Interviewer: The target is a DNA methylase from Hyphomicrobiales: MSSGYHKRPGTTVSTQLARDLRKRMTRHEAKLWVALRRLRPAGFTFRRQVPIGPYVVDFACLKARLVVEVDGSQHGFDAHRAEDRLRDTWLAERGFLVARFWNYQVDRELGSVMDTIFARLTEPRAPSPSL

The starting minibinder is: MSEETKLRLRIGEEIKKHMEKVLKKKGRKVKKFTPLFISSKNAAFALLLENRDKKYHFKWDRKTQELTVFTGGLVFKYPVPIKR

Co-folded model of the target and the binder:
Amino acid sequence: MSSGYHKRPGTTVSTQLARDLRKRMTRHEAKLWVALRRLRPAGFTFRRQVPIGPYVVDFACLKARLVVEVDGSQHGFDAHRAEDRLRDTWLAERGFLVARFWNYQVDRELGSVMDTIFARLTEPRAPSPSL
Amino acid sequence: MSEETKLRLRIGEEIKKHMEKVLKKKGRKVKKFTPLFISSKNAAFALLLENRDKKYHFKWDRKTQELTVFTGGLVFKYPVPIKR
């Protein structure tokens, strides 16, 4: 232990903070992760923090080409929406469907969230990009 | 126990009994029946047969009382009424 461990030096604090963020899901991500894992007996396996192209997505079922995201930001600025549209478009061009949910939906409407996810996994849809 | 929880447990047992009857007529036995989730609209389940590794999944619509069976990209729907 260095003599400076009582203070939060920028480098040490930044390193620990980055490790904490990578090792922790938000409370809402954790709640949804538990629910997603319950789909495994049906043959739908989700992974966390999945790299797909230039993006890292919250959850993905690669077999079904379904991305699931939990969004804690809700200020609704056009710039934020524009980034989401670019990401979703890039993913759609490669056959991925994105299901995005607010924190409050996961907290208070988890049943409805799971209905939507299960529908996306099980309902027939056009293969991408040929359809 | 809430009325919703009682109905959810009864839905699970009734769907399990239904599938056991259908599969028995085809010479199949249920190895495992697993609830996946319950919502205000649906109850979802998975089923594993003995001596097979094939997995089936189902959705029962609480309003229409229609069971949807998903197998190999195909969708089959038929009524399974559950009294209430």
């Amino acid at each position: 232990m260095s003599s400076g461990y009582h203070k939060r030096p920028g480098t040490t604090v930044s390193t620990q903070l980055a490790r904490d963020l990578r090792k922790r899901m938000t409370r809402h991500e954790a709640k949804l992760w538990v629910a997603l894992r319950r789909l495994r007996p049906a043959g739908f396996t989700f992974r966390r923090q999945v790299p797909i192209g230039p993006y890292v997505v919250d959850f993905a079922c690669l077999k079904a080409r379904l991305v699931v995201e939990v969004d804690g930001s809700q200020h609704g600025f056009d710039a934020h929406r524009a980034e989401d549209r670019l990401r979703d478009t890039w993913l759609a061009e490669r056959g991925f469907l994105v299901a995005r949910f607010w924190n409050y939906q996961v907290d208070r409407e988890l049943g409805s969230v799971m209905d939507t996810i299960f529908a996306r996994l099980t309902e027939p849809r056009a293969p991408s990009p040929s359809l | 126990m809430s009325e919703e929880t009682k109905l959810r447990l009864r839905i699970g047992e009734e769907i399990k009994k239904h599938m056991e009857k259908v599969l028995k007529k085809k010479g199949r036995k249920v190895k495992k029946f697993t609830p996946l989730f319950i919502s205000s609209k649906n109850a979802a389940f998975a089923l594993l047969l003995e001596n097979r590794d094939k997995k089936y999944h189902f959705k029962w619509d609480r309003k229409t009382q229609e069971l949807t069976v998903f197998t190999g990209g195909l969708v089959f729907k038929y009524p399974v009424p559950i009294k209430r």

Designer: Every structure and change in binding here is predicted, not measured.

Interviewer: What does T5E do? The binder's T5, in its first helix, has no steady target contact.

Designer: It gives a predicted gain and becomes the template for further mutations. E5 finds no steady partner either, so the contacts don't explain the gain.

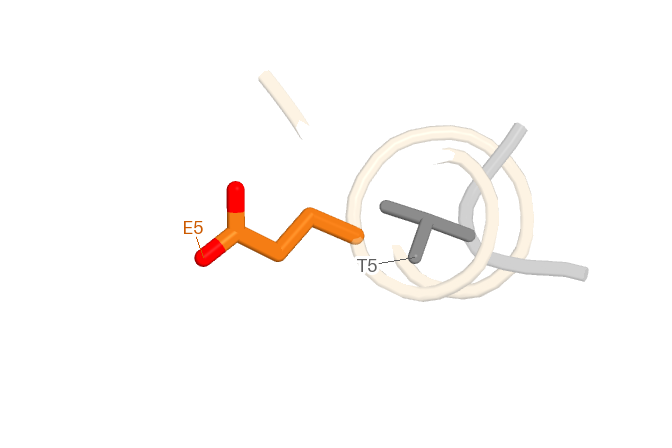
T5E, with the old side chain gray and the new orange; target residues, otherwise blue, are too distant to draw. Each close-up shows one of several predicted models, with close polar atoms joined by dashes; the description keeps to bonds found in a majority of the models.

Interviewer: And F70R? F70, on the fourth strand, rests against the target's T122.

Designer: A predicted loss, so the template stands. R70 hydrogen-bonds to T122's backbone and reaches the target's E123, but that may not make up for the aromatic ring.

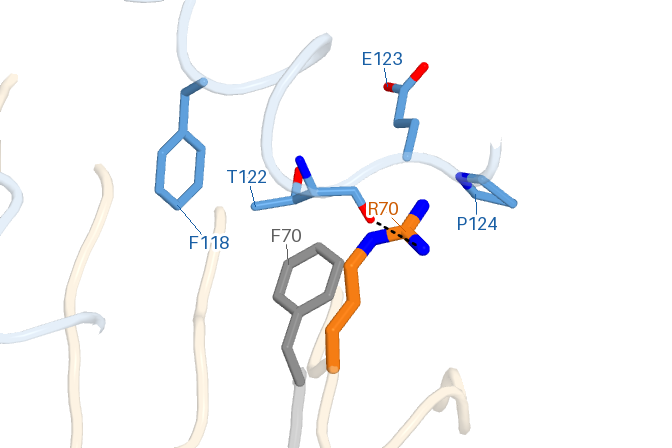
F70R beside target residues T122 and E123.

Interviewer: What about F37W? F37, on the first strand, lies against the target's L39, M114, D115 and F118.

Designer: The predicted loss is large, and the design cannot be placed reliably on the target. Tryptophan may be too bulky for this largely hydrophobic patch.

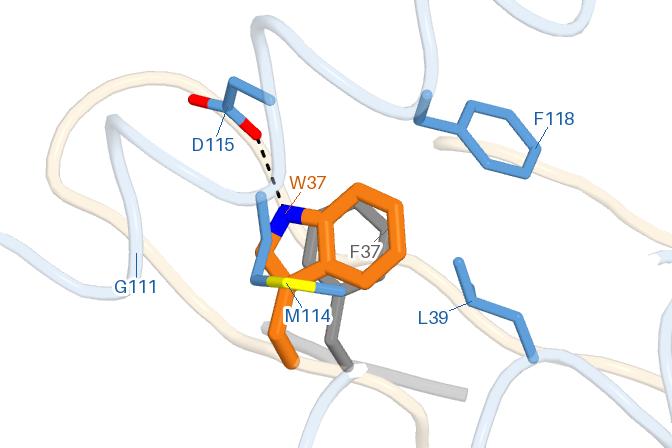
F37W with target residues L39, M114, D115 and F118.

Interviewer: F58L changes a third-strand residue that only grazes the target's F118. What happens?

Designer: Predicted binding is essentially unchanged, and F58 stays. Leucine also just brushes F118, suggesting a peripheral position.

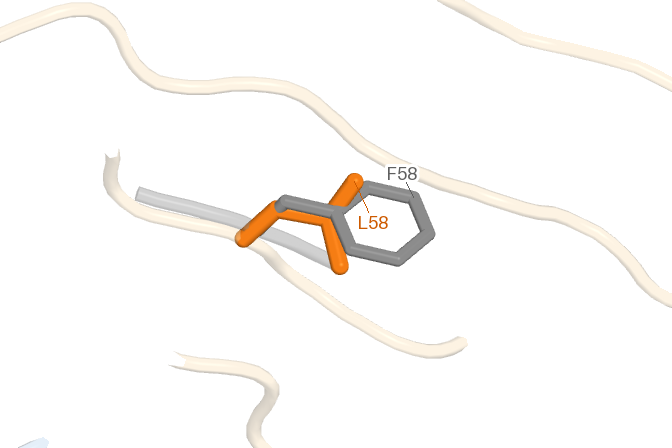
F58L, with no target residue near enough to draw.

Interviewer: Suppose K55P accompanies F70R. K55, in a loop, skims the target's P41, while F70 meets its T122.

Designer: The pair brings a predicted loss and is dropped. P55 contacts the target's P41 and A42, and R70 its T122 and E123. Proline apparently cannot offset F70R here.

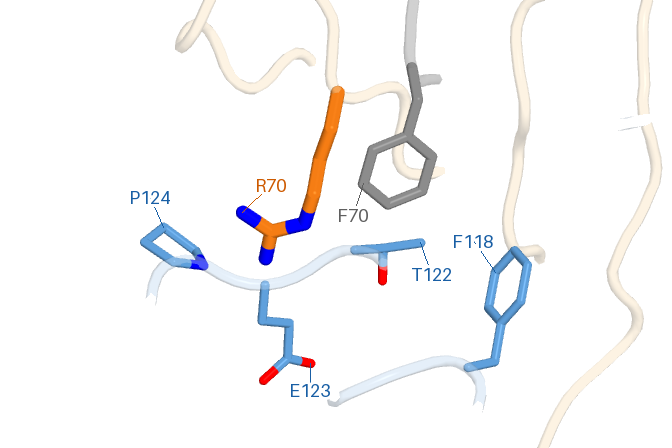
F70R in this pair, near target residues T122 and E123.

Interviewer: And R8L with F70R? R8, in the first helix, has no steady partner; F70 again touches the target's T122.

Designer: That is a predicted gain, and both mutations enter the template. R70 contacts the target's T122 and E123. L8 hardly reaches the target's R38, but the binder's E5 now forms a salt bridge with it. Since F70R alone loses, R8L makes the difference, perhaps by removing a positive charge that repels R38.

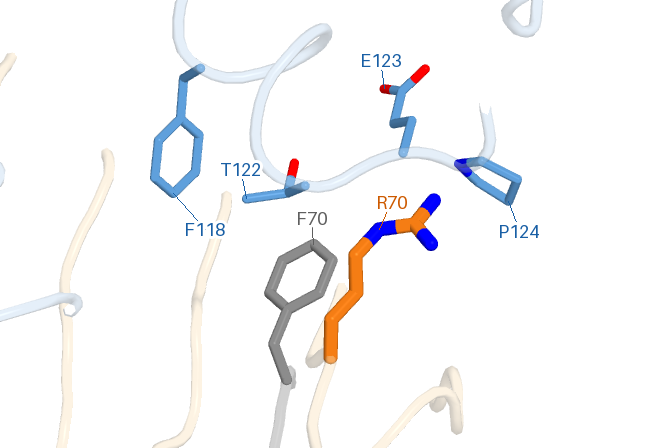
F70R, made alongside R8L, with target residues T122 and E123.

Interviewer: How does K55P fare alone? K55 now sits against the target's A42 and G43.

Designer: It yields a predicted gain and joins the template. P55 keeps only the A42 contact, so the benefit may come from proline stiffening the loop.

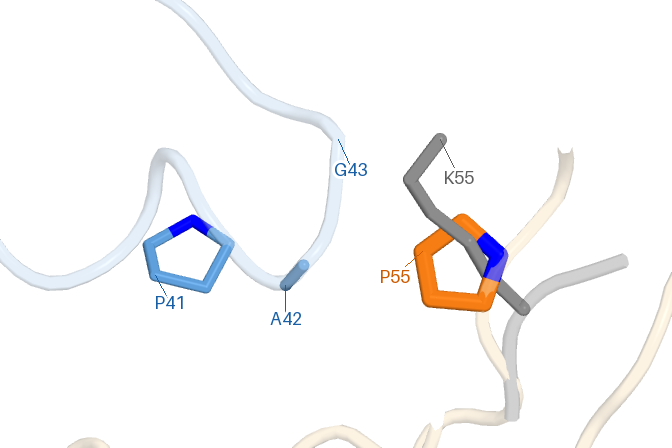
K55P beside target residues P41, A42 and G43.

Interviewer: Take L36Y with N42H. L36, on the first strand, contacts the target's L39, A42 and F118, with a backbone hydrogen bond to its R38. N42, on the second, hydrogen-bonds to the target's D115.

Designer: A large predicted loss follows. The binder shifts: Y36 reaches the target's M114, H42 trades D115 for the target's G111, and the binder's F37 leaves D115 and F118. Tyrosine's bulk or the missing hydrogen bonds could be responsible.

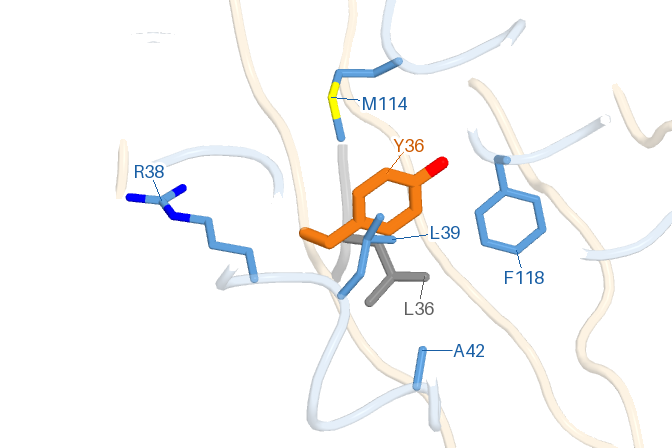
L36Y among target residues R38, L39, A42, M114 and F118.

Interviewer: What of N42R with H57M? N42 bonds to the target's D115. H57, on the third strand, hydrogen-bonds to the target's A42 backbone and touches its F44, F118 and T122.

Designer: Together they cause a large predicted loss. R42 makes a salt bridge with D115, and M57 keeps histidine's neighbors without the hydrogen bond, while the binder's R70 loses its contacts. The new bridge evidently doesn't compensate, though neither mutation can be blamed alone.

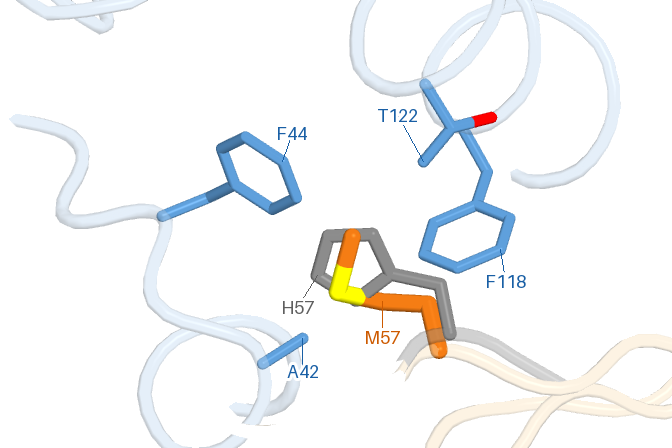
H57M with target residues A42, F44, F118 and T122.

Interviewer: And I38T, where the first strand just brushes the target's G111?

Designer: Predicted binding holds level, and the template keeps I38. Threonine makes equally faint contact, so the interface probably depends little on this side chain.

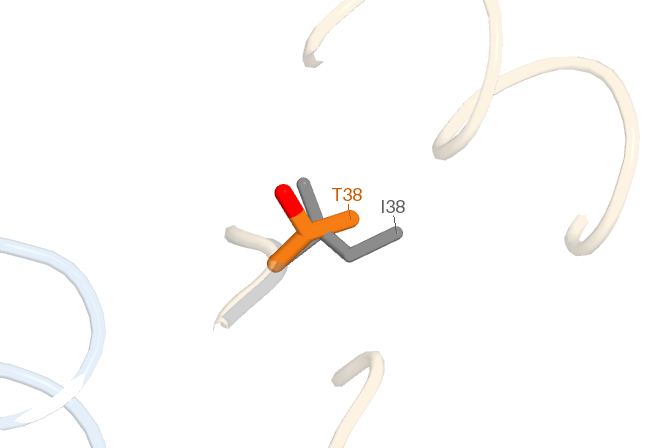
I38T, with no target residue close enough to show.

Interviewer: Consider E5Y with T34L. E5 has its salt bridge to the target's R38, and T34, on the first strand, meets the target's P41.

Designer: This design shows a predicted loss. L34 still meets P41, but Y5 scarcely touches R38. Losing the charge pair is a plausible cause, though T34L may contribute.

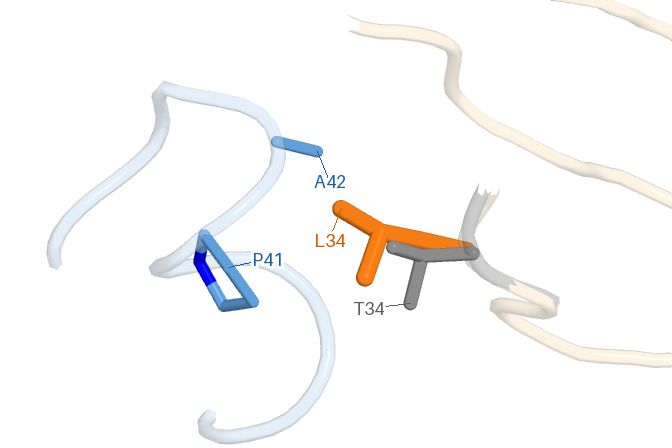
T34L beside target residues P41 and A42.

Interviewer: What about L36S with K41R? L36 nestles among the target's L39, A42 and F118; the binder's loop residue K41 grazes the target's D115.

Designer: The result is a large predicted loss, with no dependable bound arrangement. Serine is probably too small and polar for that patch, although its effect isn't separated from K41R.

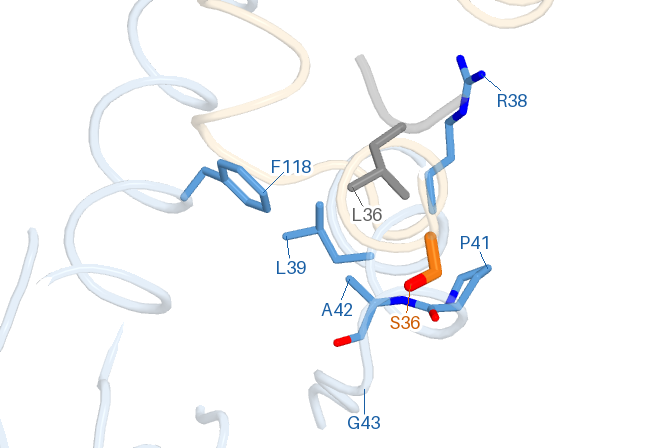
L36S laid onto the template's pose, with target residues L39, A42 and F118.

Interviewer: And L36F alone, against those same target residues?

Designer: Also a large predicted loss, and the binder's placement is uncertain. Phenylalanine is hydrophobic too, so leucine's size and branched shape seem to matter.

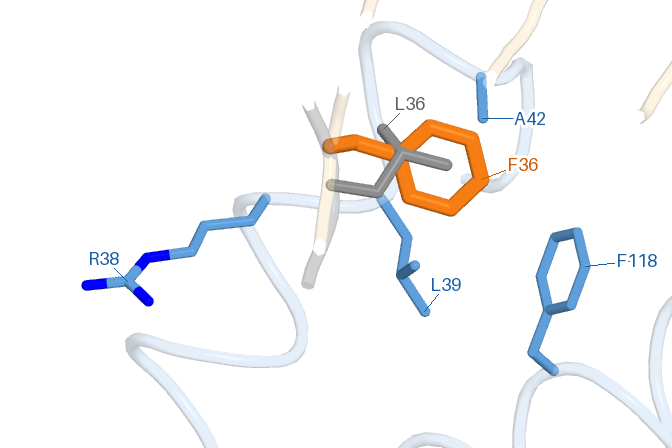
L36F with target residues R38, L39, A42 and F118.

Interviewer: How about E5L with I38V? E5 pairs with the target's R38, and I38 skims its G111.

Designer: They produce a predicted loss. L5 and V38 make only glancing contact with those partners, and the binder's R70 leaves the target's E123. Position 38 tolerates threonine, so the missing salt bridge is the likelier cause.

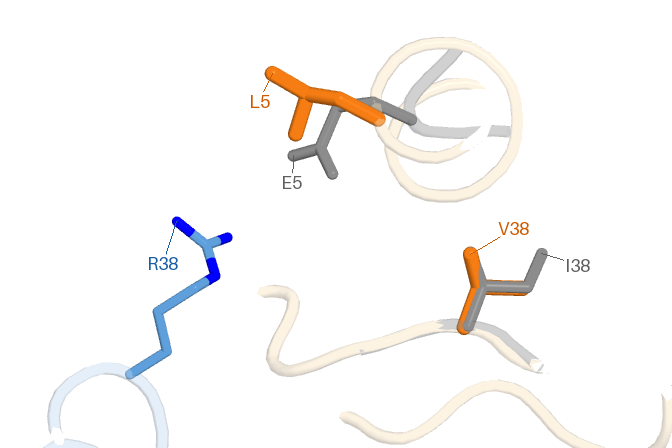
E5L and I38V, with target residue R38.

Interviewer: Suppose F37W comes with F58M. F37 now contacts the target's M114, D115 and F118, which F58 only brushes.

Designer: A predicted loss results. W37 adds the target's L39 and a hydrogen bond to D115, but the binder's L36 loses the target's L39 and A42. The larger ring may displace its neighbor, consistent with F37W losing on its own.

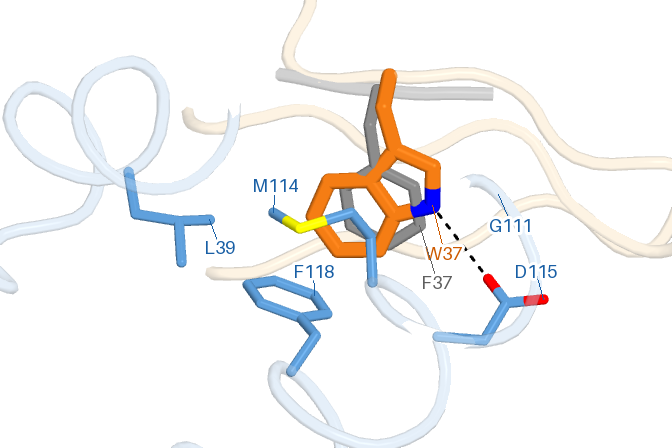
F37W in this pair, with target residues L39, M114, D115 and F118.

Interviewer: And R10K with H57L? R10, in the first helix, lacks steady contact. H57 bonds to the target's A42 and touches its F44, F118 and T122.

Designer: There is no appreciable predicted change, so the template stays. K10 remains unengaged, and L57 contacts only A42 and F44. Histidine's hydrogen bond therefore looks dispensable, which casts some suspicion on N42R in the earlier pair.

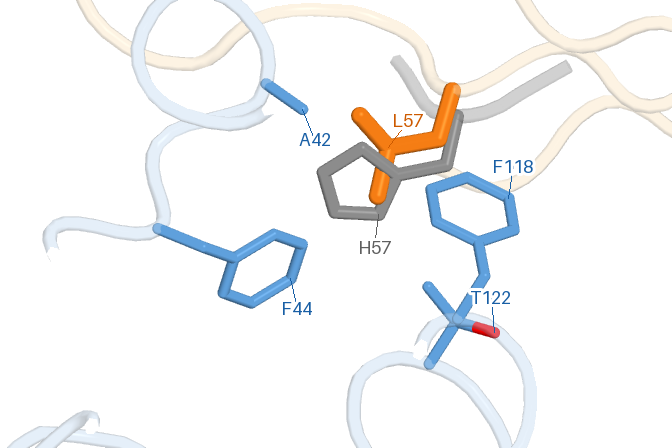
H57L near target residues A42, F44, F118 and T122.

Interviewer: What do A46L and K59V do? A46, on the second strand, touches the target's A42; K59, on the third, forms a salt bridge with its E123.

Designer: They lead to a large predicted loss. L46 contacts the target's P41 and A42, while the binder's P55 and H57 lose their packing against A42. V59 meets the target's F118 but cannot pair with E123. Crowding, the lost charge or both may be at work.

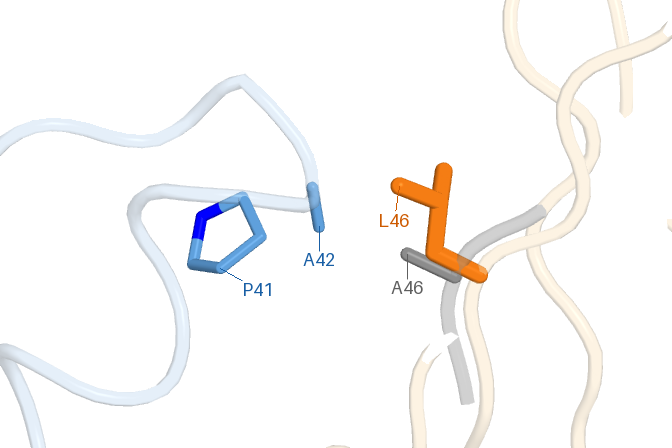
A46L beside target residues P41 and A42.

Interviewer: Which design is best overall?

Designer: The template carrying T5E, R8L, K55P and F70R, a large predicted gain over the start, with a confidently modelled interface: MSEEEKLLLRIGEEIKKHMEKVLKKKGRKVKKFTPLFISSKNAAFALLLENRDKPYHFKWDRKTQELTVRTGGLVFKYPVPIKR

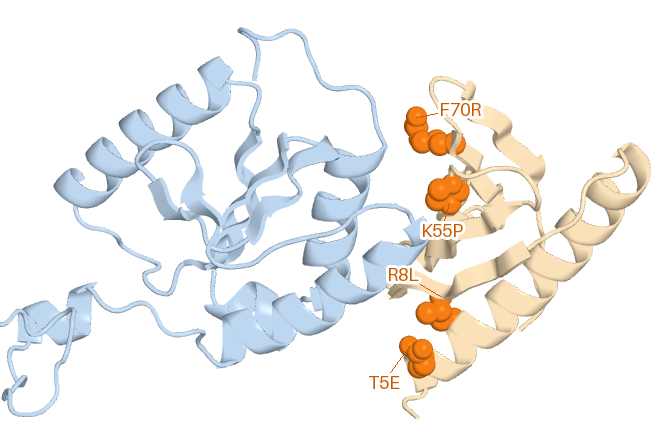
The final complex, target pale blue and binder pale orange, with side chains changed from the start as orange spheres.

Interviewer: So what does this target want from a binder?

Designer: The predictions favor a closely fitted hydrophobic center: leucine at binder position 36 and phenylalanine at 37, together covering the target's L39, A42, M114 and F118. Around it they favor polar partners, with the binder's S39 and N42 bonding to the target's D115, glutamate at 5 pairing with its R38, and lysine at 59 with its E123. Leucine is preferred to arginine at 8, proline suits the loop at 55, and 57 appears to accept histidine or leucine. Arginine at 70 accompanies a gain only alongside R8L.

They disfavor larger rings at 36 or 37 and, less certainly because those mutations come in pairs, serine at 36, added bulk at 42 or 46, and removing the charge at 5 or 59.